Designing a minibinder for a plant Nudix hydrolase

A loop tryptophan is the landmark of this site on the target, a Nudix hydrolase domain-containing protein from flowering plants (Mesangiospermae). Every structure and outcome here is a computed prediction, untested by experiment.

Target sequence: MCFIWLILLPCICRCIPFRYRDIKDEQKKLVEVLMINSQSGPGLLFPKGGWENDETVEEAAAREAIEEAGVRGDLVKLLGFYDFKSKQPEGMCRAAVFALHVKEELASWPEQSTRQRSWLTVPEAAERSRHPWMQEALVTGFSAWLENWSNGGGCVDRSER

Starting binder: EKSLAQQYQEKQLEVLKKMTPEQLKEFLALNPVENANAMKNAKGYDEFFKAAKKIMDAILAED

A model of the two together, with the target as the first chain:
């Protein structure tokens, strides 16, 4: 009998905020992702958040992007789940990672004094990621998804709103 | 004495035990995001949330 399927893992939300920048003379767009510094060591992190009693996981992910990284936008995709071992005794955890299309960058935000943000290309972000599972989320999750999402001319056939 | 993970597991089990077999089947078919959101409507959520917040806050503090 496997013990892990008797208990659902705690699920922590995180997001990969992203933006496009035009390269004007090349008629193509550069994608950048936003990472924040770790407060406990080297390397960069996705924005992550505590859970509030009256919010959904999606609402928490969006709120944390504002509080830790000073960005607002749309959660456009749940990219996947990434399990990791915490330092807590018996503390396996699951990260739910969303792609957040940034619509607004704030000049000041609640954690600005302790969390510096950096816009990076995906290879740069993966290289500087604090944890190996974040590299997987960036390359196998985000980049793979984005190629299909944007390469079709950016057309979304779902809604006109 | 109990670890934060054990506290989480115990409170989760208390919530799951209050479900009918059909409710449990539906709940276990959900993905982890859907599970977490669905817990807000479950009997025993308030005590579960207290335990979940403790372990999640501890994990988040590890950066």

The 63-residue binder meets that tryptophan, target W51, with helices 3 and 4, while helix 1 lies along the target's N-terminal stretch. Mutations always refer to the binder. Each trial is built on and compared with the reference, the best design so far.

Q: Would N31D/F49Y/M56Q/A58E strengthen the binder's predicted grip?

A: No, the predicted grip is much weaker. In helix 4, binder F49 and M56 both pack against target W51. Y49 instead hydrogen-bonds to target E52 and N53, and Q56 to the target's C11 backbone. Those bonds may be poor compensation for uncovering the tryptophan.

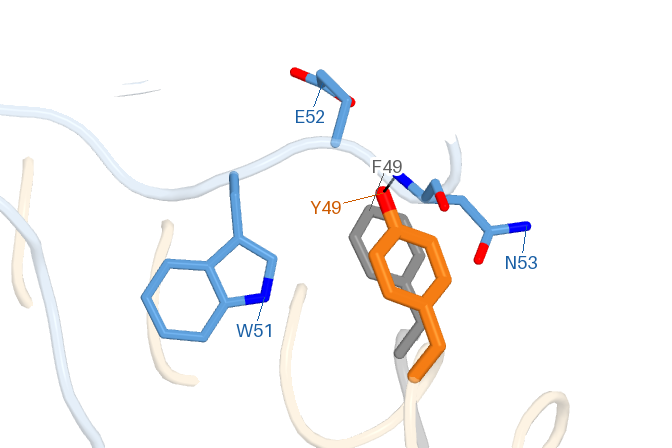
F49Y beside target W51, E52 and N53, with the old side chain gray, the new one orange and target residues blue. In every panel, a dashed line is a polar contact in that particular model; the text follows the consensus of the predictions, so the two can differ.

Q: Would the binder be expected to bind better or worse after L4D/F27H/F48D/I59K?

A: Far worse, by prediction, with no reliable placement on the target. Binder I59, in helix 4, normally rests against target F84, S86 and C93, a largely nonpolar spot that probably disfavors lysine. The other mutations also remove hydrophobic side chains, so the cause stays open.

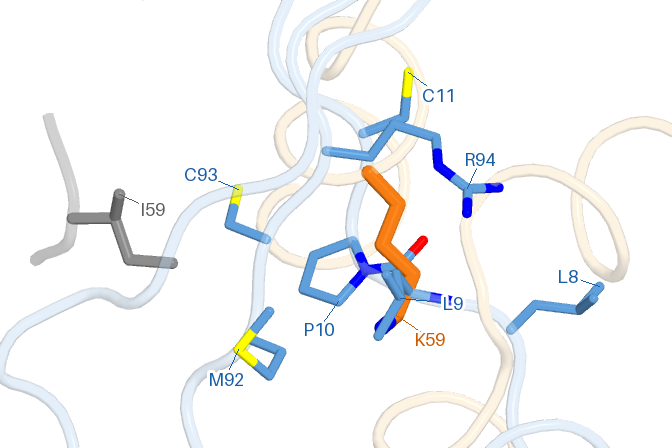
I59K, overlaid on the reference pose, near target L8, L9, P10, C11, M92, C93 and R94.

Q: Is L28V/K40Y/A58L predicted to bind less well than the reference?

A: Yes, much weaker binding is predicted, and the pose is uncertain. In the reference, binder L28 touches target L8, A58 touches target Q88, and K40 in helix 3 hydrogen-bonds to the target's E55 backbone. Tyrosine may suit that acidic loop less well than lysine.

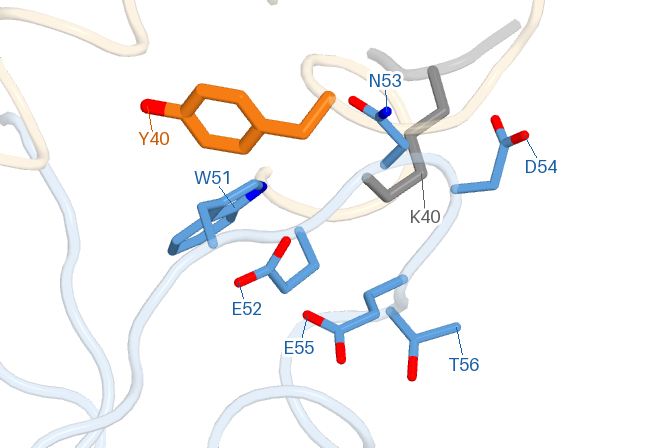
K40Y beside the target stretch from W51 to T56.

Q: Is P32D/F48I/F49A/E62D worth pursuing for binding?

A: No, it is predicted to bind far worse, without a dependable pose. Alanine removes the binder ring that covers target W51, and D32 puts a charge where proline meets target F81. In the binder's tail, D62 may be too short to keep glutamate's hydrogen bonds to target K87 and Q88.

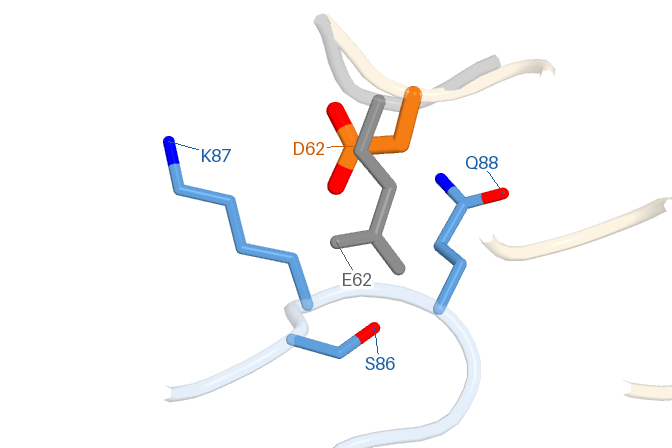
E62D with target S86, K87 and Q88.

Q: Would Q9R/N35R tighten the binder's modelled hold?

A: Yes, the modelled hold is stronger. Binder Q9 in helix 1 has no stable partner, whereas R9 packs on target W5 and forms a salt bridge with target E90. In helix 3, N35 only grazes target L8; R35 packs against it and hydrogen-bonds to the target's I7 backbone. Arginine's reach seems to outweigh the like charge of target R94 near binder R35. This pair enters the reference.

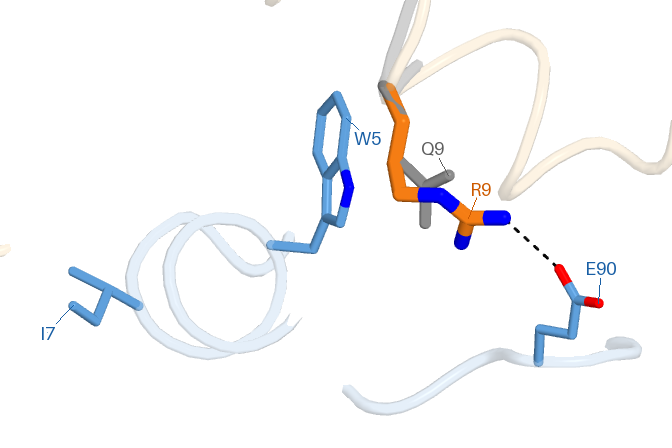
Q9R with target W5, I7 and E90.

Q: Is predicted binding better or worse after D46H/I59V?

A: Worse, in the prediction. The smaller binder V59 keeps target F84 but loses target S86 and C93, suggesting an underfilled pocket. Binder H46 merely brushes target N53, and binder R9 loses its salt bridge.

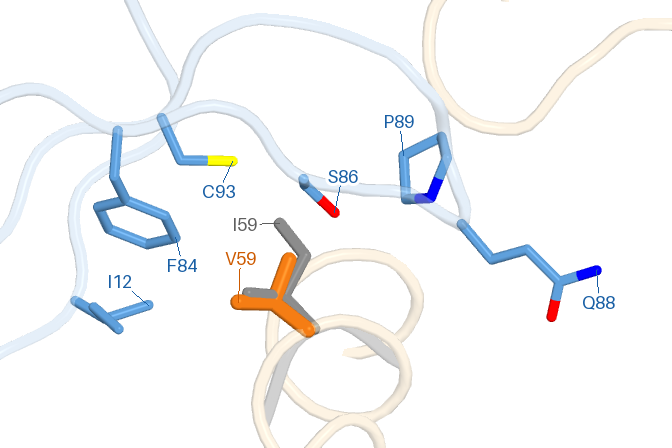
I59V among target I12, F84, S86, Q88, P89 and C93.

Q: Would R9S/F27Y/I59M be expected to bind less well than the reference?

A: Yes, weaker binding is expected. Binder S9 gives up arginine's contacts with target W5 and E90, while M59 leaves target F84 and reaches target G91 and M92. Either could contribute. Binder Y27, like the phenylalanine, hardly meets target L8.

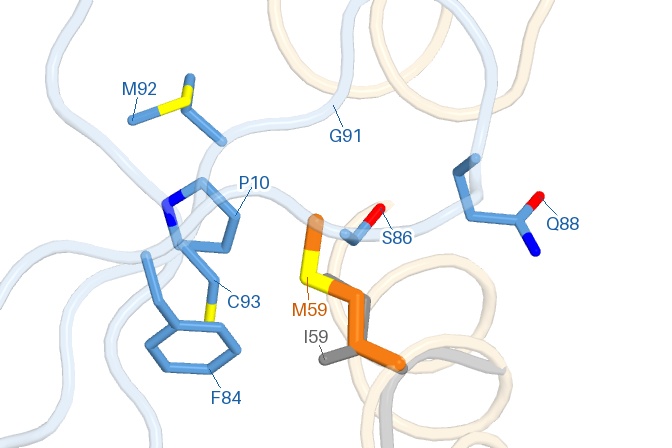
I59M among target P10, F84, S86, Q88, G91, M92 and C93.

Q: Does L16M/R35F merit pursuing?

A: No, its computed binding is weaker. Binder F35 cannot make arginine's hydrogen bond to the target's I7 backbone, and it loses target L8 too. Binder M16 gives up only a marginal touch on that leucine, so position 35 is the likelier cause.

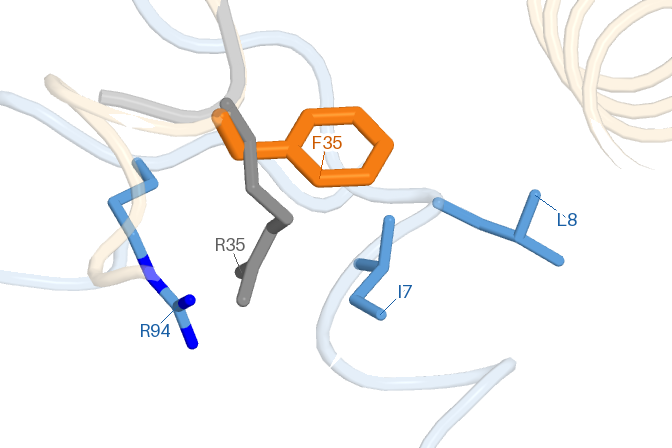
R35F near target I7, L8 and R94.

Q: Would I59L/D63N strengthen the computed grip?

A: No, the predicted grip weakens. The binder's terminal D63 forms salt bridges with target K48 and R115. Neutral N63 loses these and hydrogen-bonds to target R14, H131 and W133. Since binder L59 keeps target F84 and C93, the missing charge is the more obvious suspect.

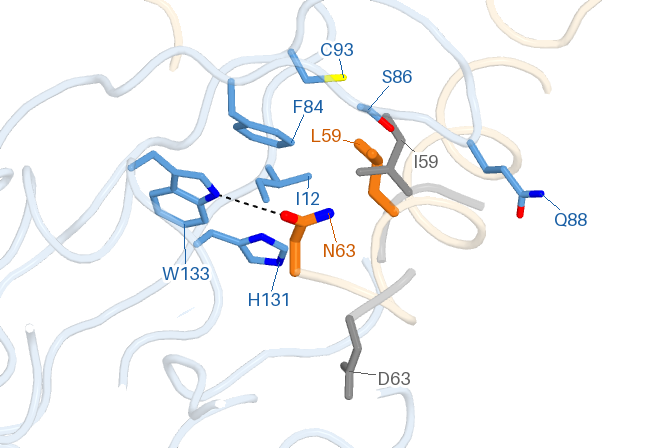
D63N and I59L with target I12, F84, S86, Q88, C93, H131 and W133.

Q: Would the binder fare better or worse with R9Y/Q12Y/V33K?

A: Far worse, the prediction says, and no trustworthy pose emerges. Binder V33, in helix 3, normally nests among target V57, L78, F81 and F98, where burying a charge is probably costly. The tyrosines also replace side chains that pair with target E90 and the target's L8 backbone.

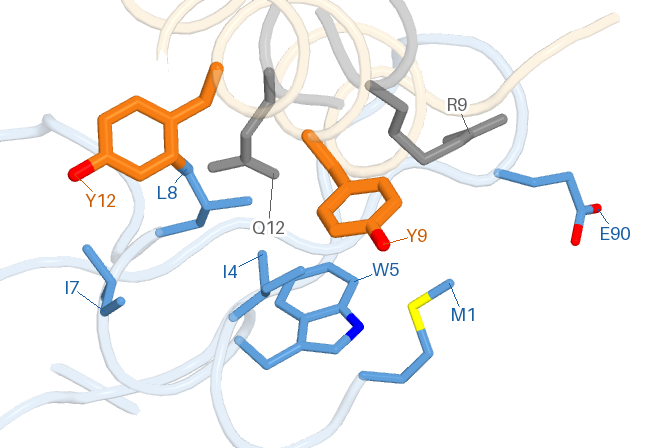
Q12Y and R9Y near target M1, I4, W5, I7, L8 and E90.

Q: Is weaker binding predicted for Y8F/V33F/F49S/E62D?

A: Yes, far weaker binding is predicted, with the placement in doubt. Binder F33 may overcrowd valine's hydrophobic pocket, and S49 removes the ring facing target W51. Binder F8 lacks the hydroxyl that bonds to the target's L8 backbone, and D62 shortens the reach toward target K87.

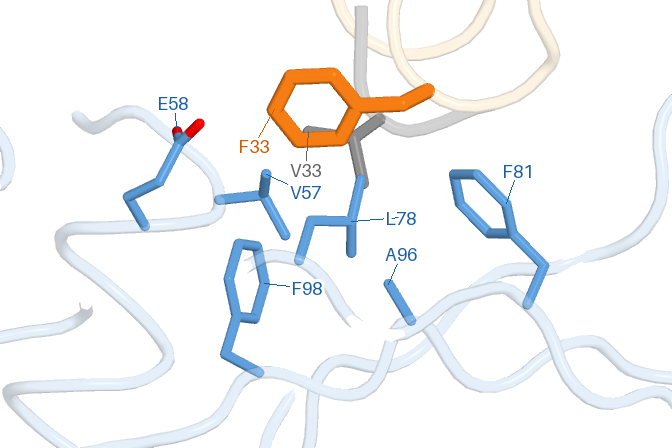
V33F among target V57, E58, L78, F81, A96 and F98.

Q: Is A5K/L13A/K40S/D63N worth taking further?

A: No, modelled binding is much worse. Shortening binder L13 loses target W5, and shortening binder K40 loses target W51 and E55. Binder N63 again forfeits the salt bridges, while K5 moves from target E90 to P89. Losses across the interface probably add up.

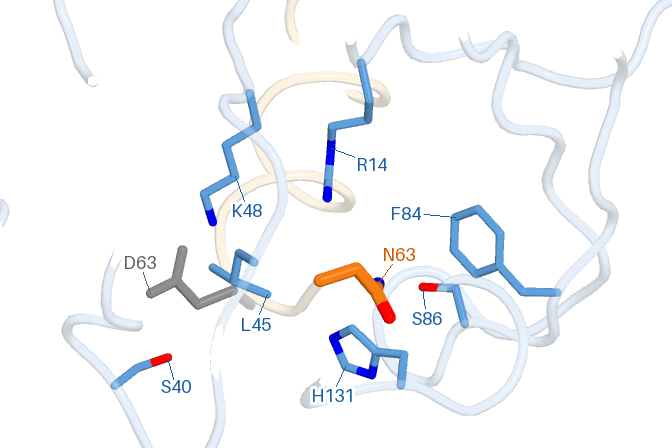
D63N with target R14, S40, L45, K48, F84, S86 and H131.

Q: Would A42F/F49W/K50P/M56R improve the modelled grip?

A: Yes, a stronger grip is predicted. Binder W49 keeps target W51, E52 and N53, and R56 still packs against target C11, I12 and W51. Unlike Y49 and Q56, both stay on the tryptophan, which may be why they are tolerated. Positions 42 and 50 have no lasting target contact before or after, and the contacts do not clearly explain the gain. All four mutations join the reference.

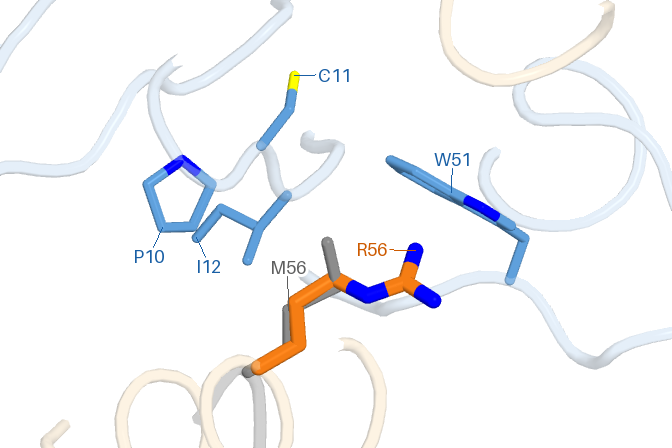
M56R beside target P10, C11, I12 and W51.

Q: Would computed binding be better or worse after Y45T/K53S/I59F?

A: Worse, as modelled. Binder T45 loses tyrosine's hydrogen bond to target N53, and S53 loses lysine's salt bridge with target E52. The bulky binder F59 spreads toward target P10, G91 and M92 but leaves target F84, so broader contact need not mean a better fit.

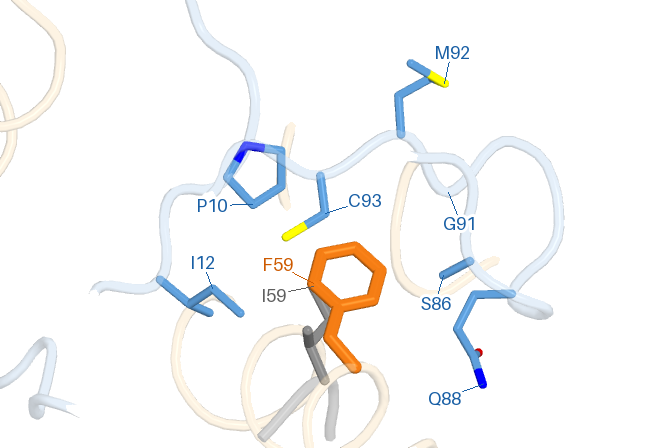
I59F among target P10, I12, S86, Q88, G91, M92 and C93.

Q: Would one expect R9T/N37D/D63E to fall below the reference?

A: Yes, much weaker binding is expected, and the binder shifts. Binder T9 loses target W5 and E90. In helix 3, N37 hydrogen-bonds to target E58 and the V57 backbone; D37 abandons both, plausibly repelled by the glutamate, and pairs with target R158. Binder E63 keeps target K48 but trades target R115 for R14.

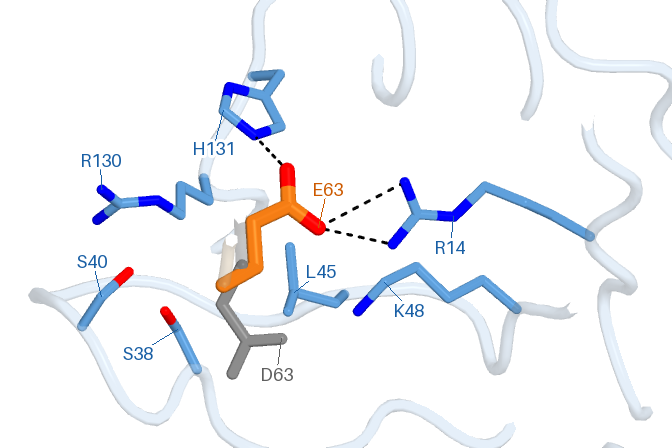
D63E with target R14, S38, S40, L45, K48, R130 and H131.

Q: Is A52F/I55F/A58K worth pursuing?

A: Yes, it is predicted to bind better. In helix 4, F52 reaches target C11 and W51, where alanine has no stable contact. Binder F55 exchanges target P10 for Q88, G91 and C93, while K58 stays on target Q88. The rings plausibly fill open space, though neither is tested alone. All three mutations are carried forward.

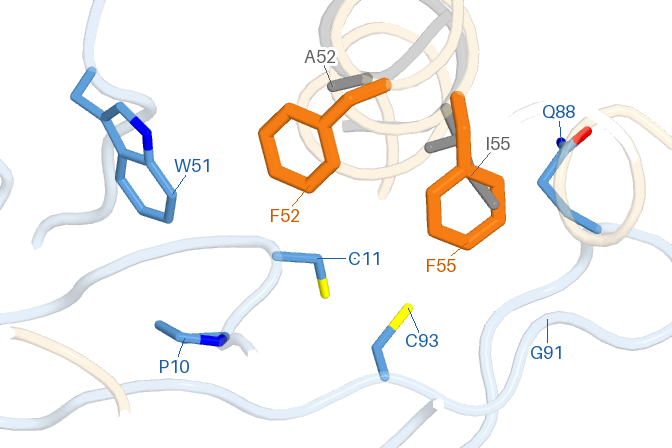
I55F and A52F with target P10, C11, W51, Q88, G91 and C93.

Q: Would A5N/V33I/F55M/E62Y strengthen the predicted hold?

A: No, the computed hold is far weaker. Binder M55 leaves the ring's partners for target P10 and P89. Binder Y62 loses target S86 and the bond to the target's K87 backbone, though it gains one to target R130, and N5 only skims target E90. Binder I33 keeps its pocket and adds target A96, so its contacts show no clear fault.

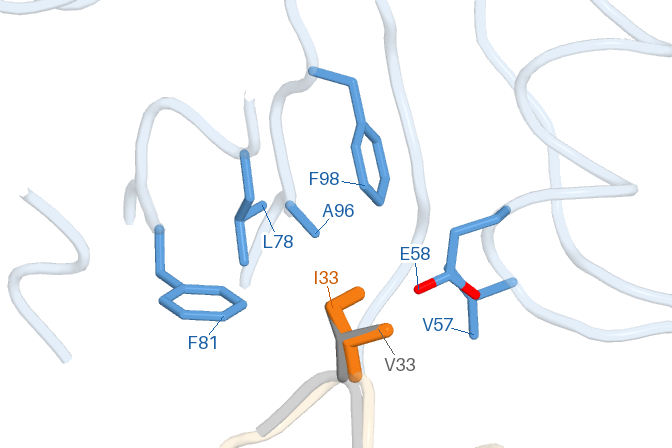
V33I among target V57, E58, L78, F81, A96 and F98.

The best design overall carries Q9R/N35R/A42F/F49W/K50P/A52F/I55F/M56R/A58K. It is predicted to bind far better than the start, with a confidently modelled interface.

Final binder: EKSLAQQYREKQLEVLKKMTPEQLKEFLALNPVERANAMKNFKGYDEFWPAFKKFRDKILAED

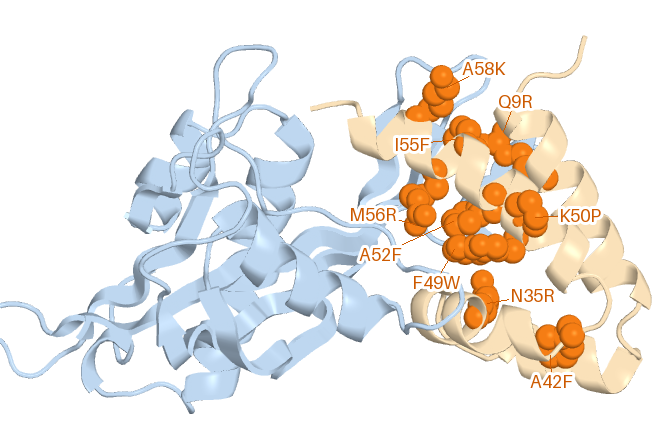
The final complex, with the target pale blue, the binder pale orange and side chains that differ from the start as orange spheres.

Because mutations come in groups, preferences at single positions are inferences. The predictions favor covering target W51 with large side chains: aromatic rings at binder 49 and 52, and the long arginine at 56. They also favor a ring at binder 55, against target Q88, G91 and C93, and arginines at binder 9 and 35, which offer packing and hydrogen bonds around target W5, I7, L8 and E90.

Elsewhere they favor the starting chemistry: a compact valine at binder 33 for the pocket by target F81, isoleucine at 59 against target F84 and C93, and asparagine at 37 beside target E58. The binder's tail does best with glutamate at 62 by target K87 and aspartate at 63 between target K48 and R115. The predictions argue against putting charges in the hydrophobic pockets, uncovering W51, shortening the side chains that reach its acidic loop, and neutralizing or lengthening the terminal aspartate.